Engineer: The target is a DUF3450 domain-containing protein from Gammaproteobacteria: MSESLFRAAMLKRSGWAVAGLLASSIAIAQSTATLTRAVNEQVGAEQAAQQTQSRVEQLDDETRQAVAEYRATIQETESLRRYNQQLEQTIKSQLEEMQTMQRQIGEIETTAREIVPFLQKMLATLEEFVKLDMPFLPEERAKRIQDLKDMMARADVAIAEKFRRIVEAYQVEMEYGRTLETYQGKVGDRTVDMLRVGRVALMYQTLDGAETGYWDVDKQDWVEDNDYRDAVAAGLKIARKQAAPDLLVVPVRAPKEAK

The starting nanobody, numbered sequentially, is: QVQLVESGGRLVQTGGSLRLSCAASGDTFSINSMGWFRQAPGKEREFVAAIRKYGDITYYADSVAGRFTISRDNAKNTVALQMNSLKPEDTAIYYCAASRLAASVLRYDYWGQGTQVTVSS

Predicted starting complex, target first:
């Protein structure tokens, strides 16, 4: 579902991939003539031939621009995906190491001296990961990390509990990469509807629907692009249904709900 | 483990107001989202409202948006649902729910026993 929204946005830009593959003037002219015939069936075919040549030149220029934009978007998407994959592998490896350490906690004295510094390093890594990530839910994610830092100083929280809470925070962060979400956030001073697609895309639409844009990782800034208006609006509708589900996480399986 | 206890359900007249409360106890640090669901007789349980742990992001079902307000007091580990302009269609058992996963409001790990709200004509 999130792939379909992302593909819809890319397909608006990537319509030029098909046109960019057209190497012969005959194929380009034939494409234009088919489009023209569908729209203006009553116009004579001979007059369309001259208009087809001018249309082909315009489409070729538009196609070159669209291919350049598509390639840039693909490279940005691939860079973000590789970065996400590297961070996810690091987090997964750290989770596996933490599980191993939990099995070893039965040797309490030695393990305690080594686990506390490791947990502090895990929190620092998580904080840096959030700082480098797209700026979704910035207050919530920072406060979660701060709560864990405050917890580390508490003597009334056992080391095993500190460990469990840090693992849960890592799991929350990993799930962001696999979910679609909407919420009201801010772009500048404006309140907007945010759409997060995993860790791949962060997009916004103003509440009146007049402005649509996205977070550009290379610019480290928001970019307005109303070409995505319909795609983002559709994605917001889908995400709202997931946030208010008709199904699924029915923990009818919850003990107190046995009926 | 987390226990959720709802309170405040009662009979009210159409157009009236009612405030539900839910108290969480136990391992409340692990809770990242809390919400309300409701189930009318013969119907499936449906989402009503949710709020994230840090209180600045809320979600509402279309059927209650503008009429209901969810709020959370992290110091008391409580969540409340202020219900205004009540309609007979709001008659249901209201369940408090809590999730450990902030990224998904679709998955709730803990549930209360429910409190009955009845809206008379």
């Amino acid at each position: 579902m999130s792939e379909s929204l992302f593909r819809a946005a890319m397909l608006k830009r990537s319509g030029w991939a098909v046109a960019g593959l057209l190497a012969s003037s005959i194929a380009i002219a034939q494409s234009t003539a088919t489009l023209t015939r569908a729209v203006n069936e009553q116009v004579g075919a001979e007059q369309a031939a001259q208009q087809t040549q001018s249309r082909v030149e315009q489409l070729d220029d538009e196609t070159r621009q669209a291919v350049a934009e598509y390639r840039a978007t693909i490279q940005e998407t691939e860079s973000l995906r590789r970065y996400n994959q590297q961070l996810e592998q690091t987090i997964k490896s750290q989770l596996e190491e933490m599980q191993t350490m939990q099995r070893q906690i039965g040797e309490i004295e030695t393990t305690a001296r080594e686990i506390v510094p490791f947990l502090q390093k895990m929190l620092a890594t998580l904080e840096e990961f959030v700082k480098l990530d797209m700026p979704f839910l910035p207050e919530e994610r920072a406060k979660r990390i701060q709560d864990l830092k405050d917890m580390m100083a508490r003597a009334d929280v056992a080391i095993a509990e500190k460990f469990r809470r840090i693992v849960e925070a890592y799991q929350v962060e990993m799930e962001y990469g696999r979910t679609l979400e909407t919420y009201q956030g801010k772009v500048g001073d404006r309140t907007v509807d945010m759409l997060r697609v995993g860790r791949v895309a962060l997009m916004y639409q103003t509440l009146d629907g007049a402005e649509t844009g996205y977070w550009d990782v290379d610019k480290q800034d928001w970019v307005e692009d109303n070409d995505y208006r319909d795609a983002v609006a559709a994605g917001l509708k889908i995400a709202r249904k997931q946030a208010a589900p008709d199904l699924l996480v029915v923990p009818v399986r919850a003990p107190k709900e046995a009926k | 483990q987390v226990q959720l206890v709802e309170s405040g359900g009662r009979l009210v007249q159409t157009g009236g107001s009612l405030r539900l409360s839910c108290a969480a106890s136990g391992d409340t640090f692990s809770i990242n989202s809390m919400g309300w669901f409701r189930q009318a007789p013969g119907k499936e349980r449906e989402f009503v409202a949710a709020i994230r742990k840090y209180g600045d992001i809320t979600y509402y079902a279309d059927s209650v948006a503008g009429r209901f307000t969810i709020s959370r007091d992290n110091a008391k580990n409580t969540v409340a649902l202020q219900m205004n302009s009540l309609k007979p269609e709001d008659t249901a058992i209201y369940y408090c729910a809590a999730s450990r996963l902030a990224a998904s409001v679709l998955r709730y790990d803990y549930w209360g026993q429910g409190t009955q709200v009845t809206v008379s004509s």

Analyst: Every structure and outcome here is a computed prediction, without laboratory measurement.

Engineer: The first design makes Y54W and Y59F in CDR2. Tyr54 lies against target Glu140, Lys143 and Arg144 and hydrogen-bonds to Asp147; Tyr59 hydrogen-bonds to target Glu181 and the Thr182 backbone. What is the expected effect?

Analyst: Binding is expected to fall sharply, with no reliable pose. Both hydroxyls disappear, perhaps costing hydrogen bonds. The starting design remains the reference.

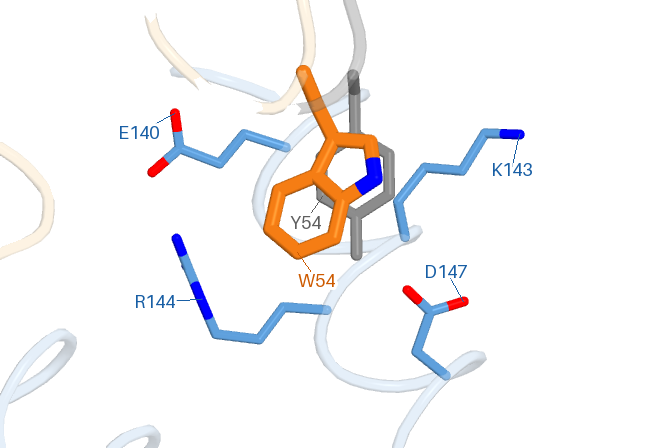
Y54W beside target Glu140, Lys143, Arg144 and Asp147, with the old side chain gray, the new orange and the target blue. The close-ups each come from a single predicted structure, whose polar contacts are dashed; the description keeps to bonds found in a majority of the models.

Engineer: Next, Y59F with F29I in CDR1, where Phe29 rests on target Asp147, Leu148 and Arg165. Gain, loss or neutral?

Analyst: A large predicted loss, without a dependable pose. Y59F is common to both designs, making it suspect, but it never appears alone.

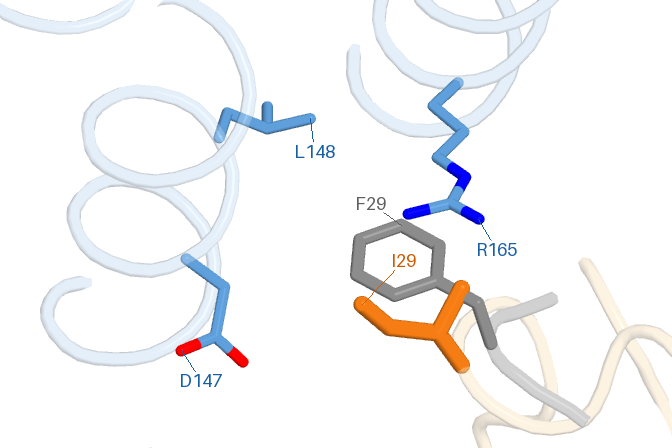
F29I beside target Asp147, Leu148 and Arg165.

Engineer: Would R52I with Y59L compromise the hold? CDR2's Arg52 forms salt bridges with target Glu140 and Glu181.

Analyst: Yes, severely in the prediction, and the placement becomes uncertain. Two hydrocarbon side chains probably cannot satisfy this acidic patch.

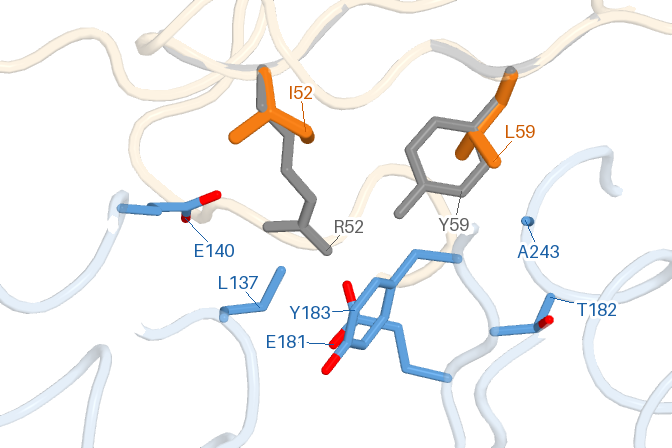
R52I and Y59L on the reference pose, near target Glu140, Glu181 and Thr182.

Engineer: What should K53G and R107Y do? Lys53 in CDR2 grazes target Asp147, and Arg107 in CDR3 grazes Glu175.

Analyst: They are expected to diminish binding. Gly53 makes no lasting contact, Tyr107 meets target Val250 and Arg253, and the binder shifts, losing Tyr54's bond to Asp147. Removing positive charges near acidic residues may contribute.

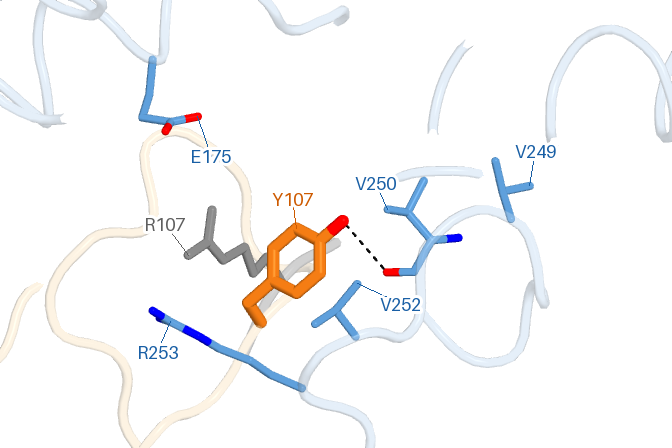
R107Y with target Glu175, Val250 and Arg253.

Engineer: How would you label Y59R with L106Q? CDR3's Leu106 sits against target Ala243 and Pro245.

Analyst: Predicted neutral, so the reference stays. Arg59 keeps the Thr182 backbone bond and reaches Ala243, while Gln106 meets Gln242. The pose moves, and binder Ala103 leaves Glu175. Arginine can donate hydrogen bonds, which may explain why it is tolerated at 59.

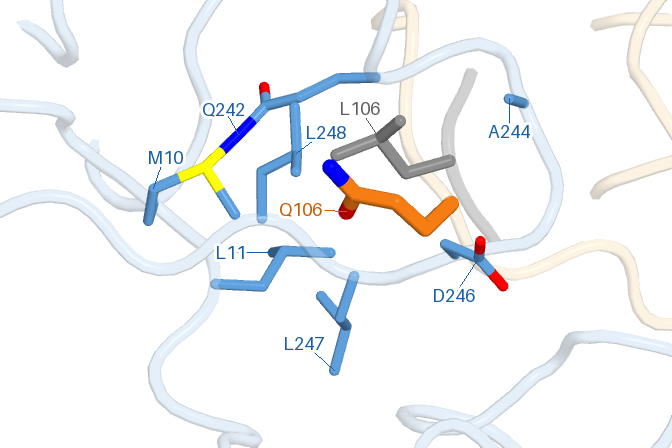
L106Q near target Gln242 and Ala244, with the old binder overlaid on the new pose.

Engineer: Would R52N and R107D loosen the grip, given those arginines' acidic neighbours?

Analyst: Very likely: predicted binding drops steeply, with no trustworthy pose. Asparagine cannot form Arg52's salt bridges, and Asp107 may repel target Glu175.

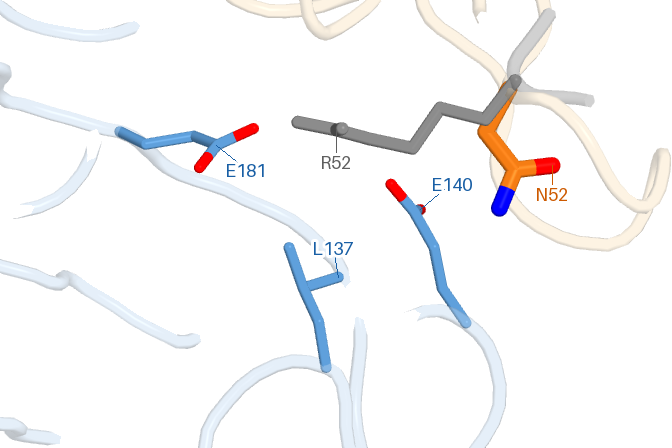
R52N on the reference pose, beside target Leu137, Glu140 and Glu181.

Engineer: What about D27W with A102L? CDR1's Asp27 pairs with target Arg164 but lies near the like-charged Glu161. CDR3's Ala102 lightly brushes Glu140, Arg144, Val172, Tyr176 and Glu181.

Analyst: Much weaker binding is expected, and no pose is convincing. Tryptophan forfeits the salt bridge, and leucine may crowd an enclosed spot.

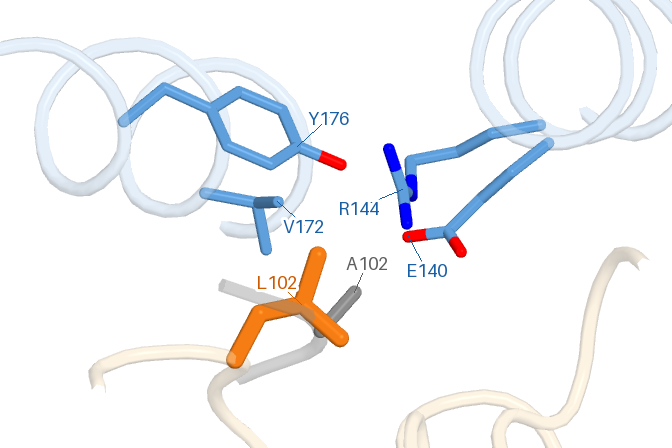
A102L among target Glu140, Arg144, Val172 and Tyr176.

Engineer: Y54D and A102F change the tyrosine bonded to target Asp147 and that same alanine. Which label applies?

Analyst: Loss, a large one in the prediction, with the placement unresolved. Aspartate gives up the ring's packing and faces Glu140 and Asp147, while phenylalanine may be too bulky.

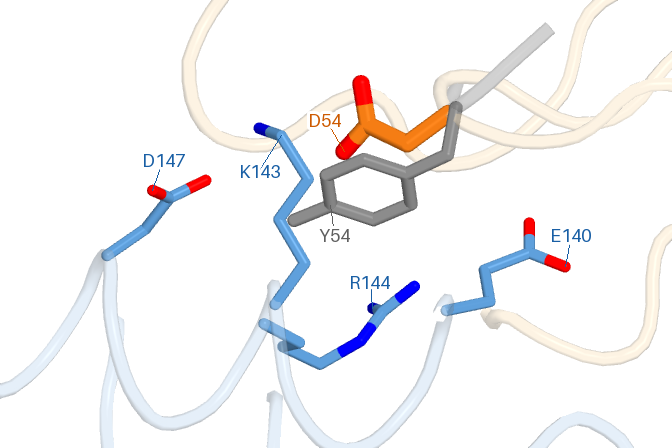
Y54D beside target Glu140, Lys143, Arg144 and Asp147.

Engineer: Would S104A and V105I compromise the hold? Neither CDR3 residue touches the target consistently.

Analyst: Unlikely; the modelled hold stays about the same, and neither is kept. The pose shifts and Ile105 reaches target Ala243, apparently too peripheral a contact to matter. Ala104 stays clear.

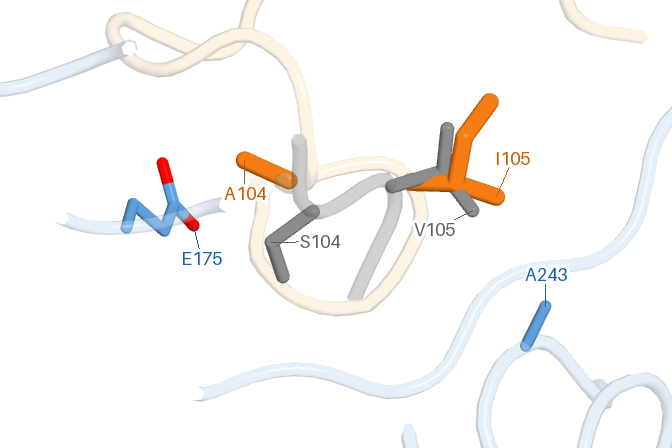
V105I and S104A near target Glu175 and Ala243.

Engineer: What is expected from A102K with V105F, at the surrounded alanine and the uninvolved valine?

Analyst: Far weaker predicted binding, with no credible pose. Lysine may be too long for position 102 and could repel target Arg144, though Phe105 may share responsibility.

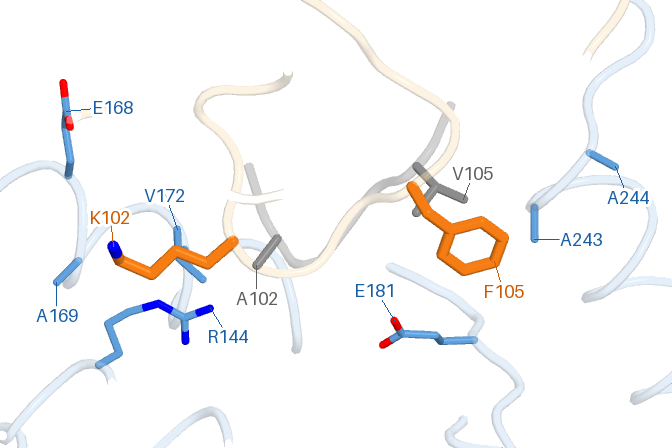
A102K and V105F on the reference pose, near target Arg144, Val172 and Ala243.

Engineer: D27W with Y54K replaces the partners of target Arg164 and Asp147. Gain, loss or neutral?

Analyst: A heavy predicted loss, again without a settled pose. Lysine might pair with an acid, but it lacks tyrosine's flat face and neighbours target Lys143 and Arg144. The missing Asp27 salt bridge could matter equally.

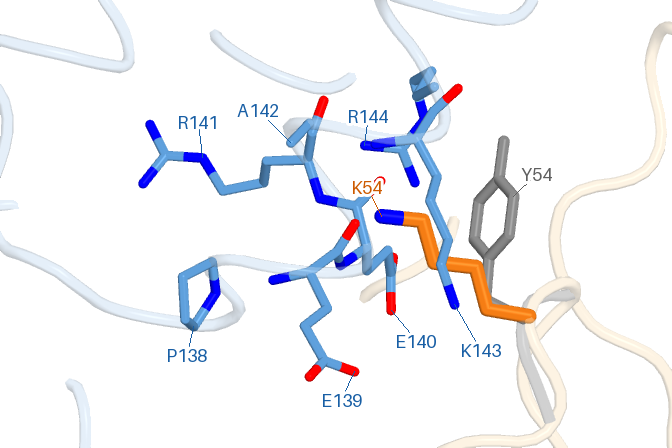
Y54K on the reference pose, beside target Glu140, Lys143 and Arg144.

Engineer: Would F29A with L106F weaken things? Phe29 covers target Asp147, Leu148 and Arg165; Leu106 touches Ala243 and Pro245.

Analyst: Probably not; predicted binding hardly changes, and the reference stands. In a shifted pose, Ala29 only skims Arg165, while Phe106 contacts Glu181, Gln242 and Ala243. Either the changes offset each other or the ring at 29 is dispensable.

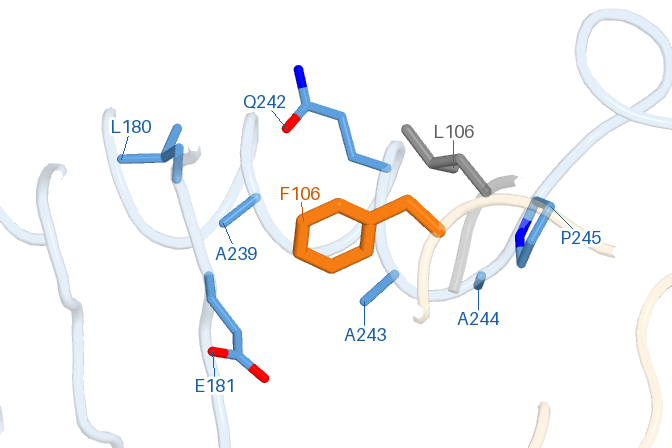
L106F near target Glu181, Gln242, Ala243 and Pro245.

Engineer: What is the expected effect of N32Q with S104A? CDR1's Asn32 hydrogen-bonds to target Arg144, and Ser104 has no stable partner.

Analyst: They are expected to enhance binding, and this becomes the reference. Gln32 keeps the bond and also reaches Val172, plausibly through its extra length. As the pose adjusts, binder Ala102's backbone bonds to Glu175 and Ala103 loses contact with it. Ala104 still has no steady contact, but its contribution cannot be excluded.

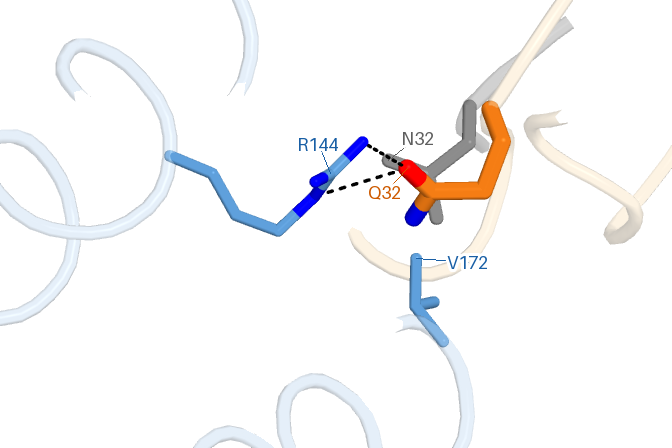
N32Q with target Arg144 and Val172.

Engineer: How would you label Y59R with A102P? In this reference, Tyr59 only grazes target Glu181 and Thr182, while Ala102 has that backbone bond and rests on Tyr176.

Analyst: A predicted gain, and both carry forward. Arg59 bonds to the Thr182 backbone and touches Ala243. Pro102 loses the Glu175 bond but nestles against Val172 and Tyr176, and binder Phe29 gains contact with Asp147 as the pose shifts. Compact proline may fit where longer side chains do not, and may stiffen the loop, though neither substitution is isolated.

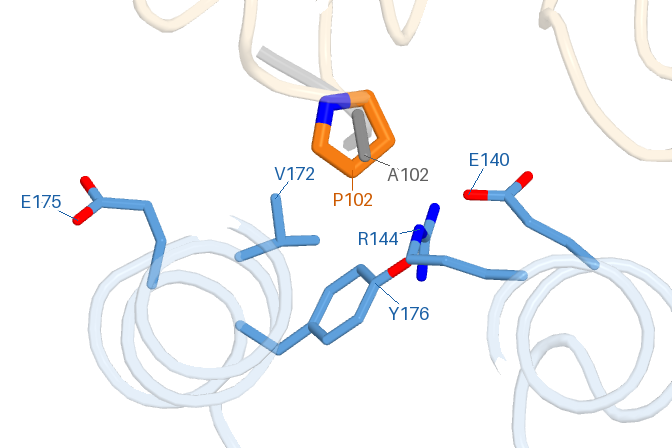
A102P among target Arg144, Val172, Glu175 and Tyr176.

Engineer: Would G55S with L101F compromise the hold? CDR2's Gly55 just brushes target Lys143, and CDR3's Leu101 now lies against Glu175.

Analyst: Unlikely; the modelled hold tightens, giving a new reference. Ser55 touches and hydrogen-bonds to Glu140, while Phe101 stays against Glu175. The pose shifts, and framework Phe47 leaves target Ala244. The new hydrogen bond is a plausible reason, but the larger ring may help too.

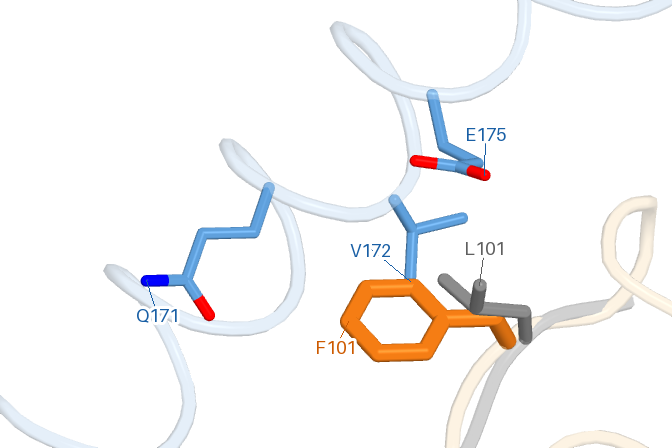
L101F beside target Gln171, Val172 and Glu175.

Engineer: Which design is best overall?

Analyst: That last one, carrying N32Q, G55S, Y59R, L101F, A102P and S104A. It has a confidently modelled interface and is predicted to bind far better than the start: QVQLVESGGRLVQTGGSLRLSCAASGDTFSIQSMGWFRQAPGKEREFVAAIRKYSDITRYADSVAGRFTISRDNAKNTVALQMNSLKPEDTAIYYCAASRFPAAVLRYDYWGQGTQVTVSS

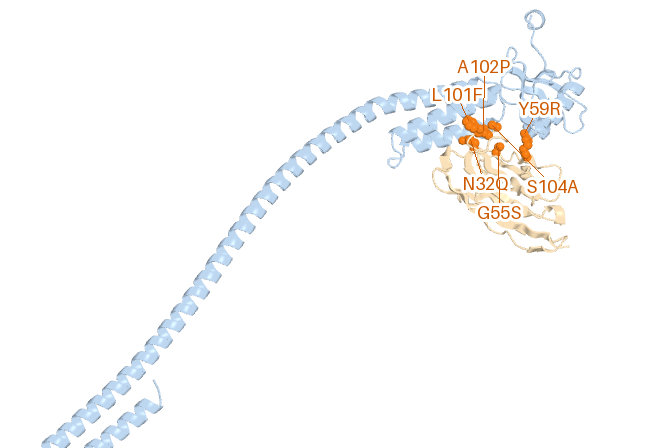
The final complex, target pale blue and binder pale orange, with substituted side chains as orange spheres.

Engineer: What does this target want from a binder?

Analyst: The predictions favor polar partners for its charged helices and neighbouring strand. On the binder, Arg52 bridges Glu140 and Glu181, Tyr54 lies along the helix and bonds to Asp147, and Asp27 pairs with Arg164. Gln32, Ser55 and Arg59 supply hydrogen bonds to Arg144, Glu140 and the Thr182 backbone.

They also favor close packing: compact Pro102 against Val172 and Tyr176, Phe101 against Glu175, and Ile57 against Tyr183. Phe29 covers Leu148 and Met151 but may be replaceable, and positions 104 to 106 look fairly tolerant.

They disfavor replacing Asp27, Arg52, Tyr54 or Arg107, purely hydrophobic side chains at 59, and long or bulky ones at 102. Since every substitution comes paired with another, each individual preference remains an inference.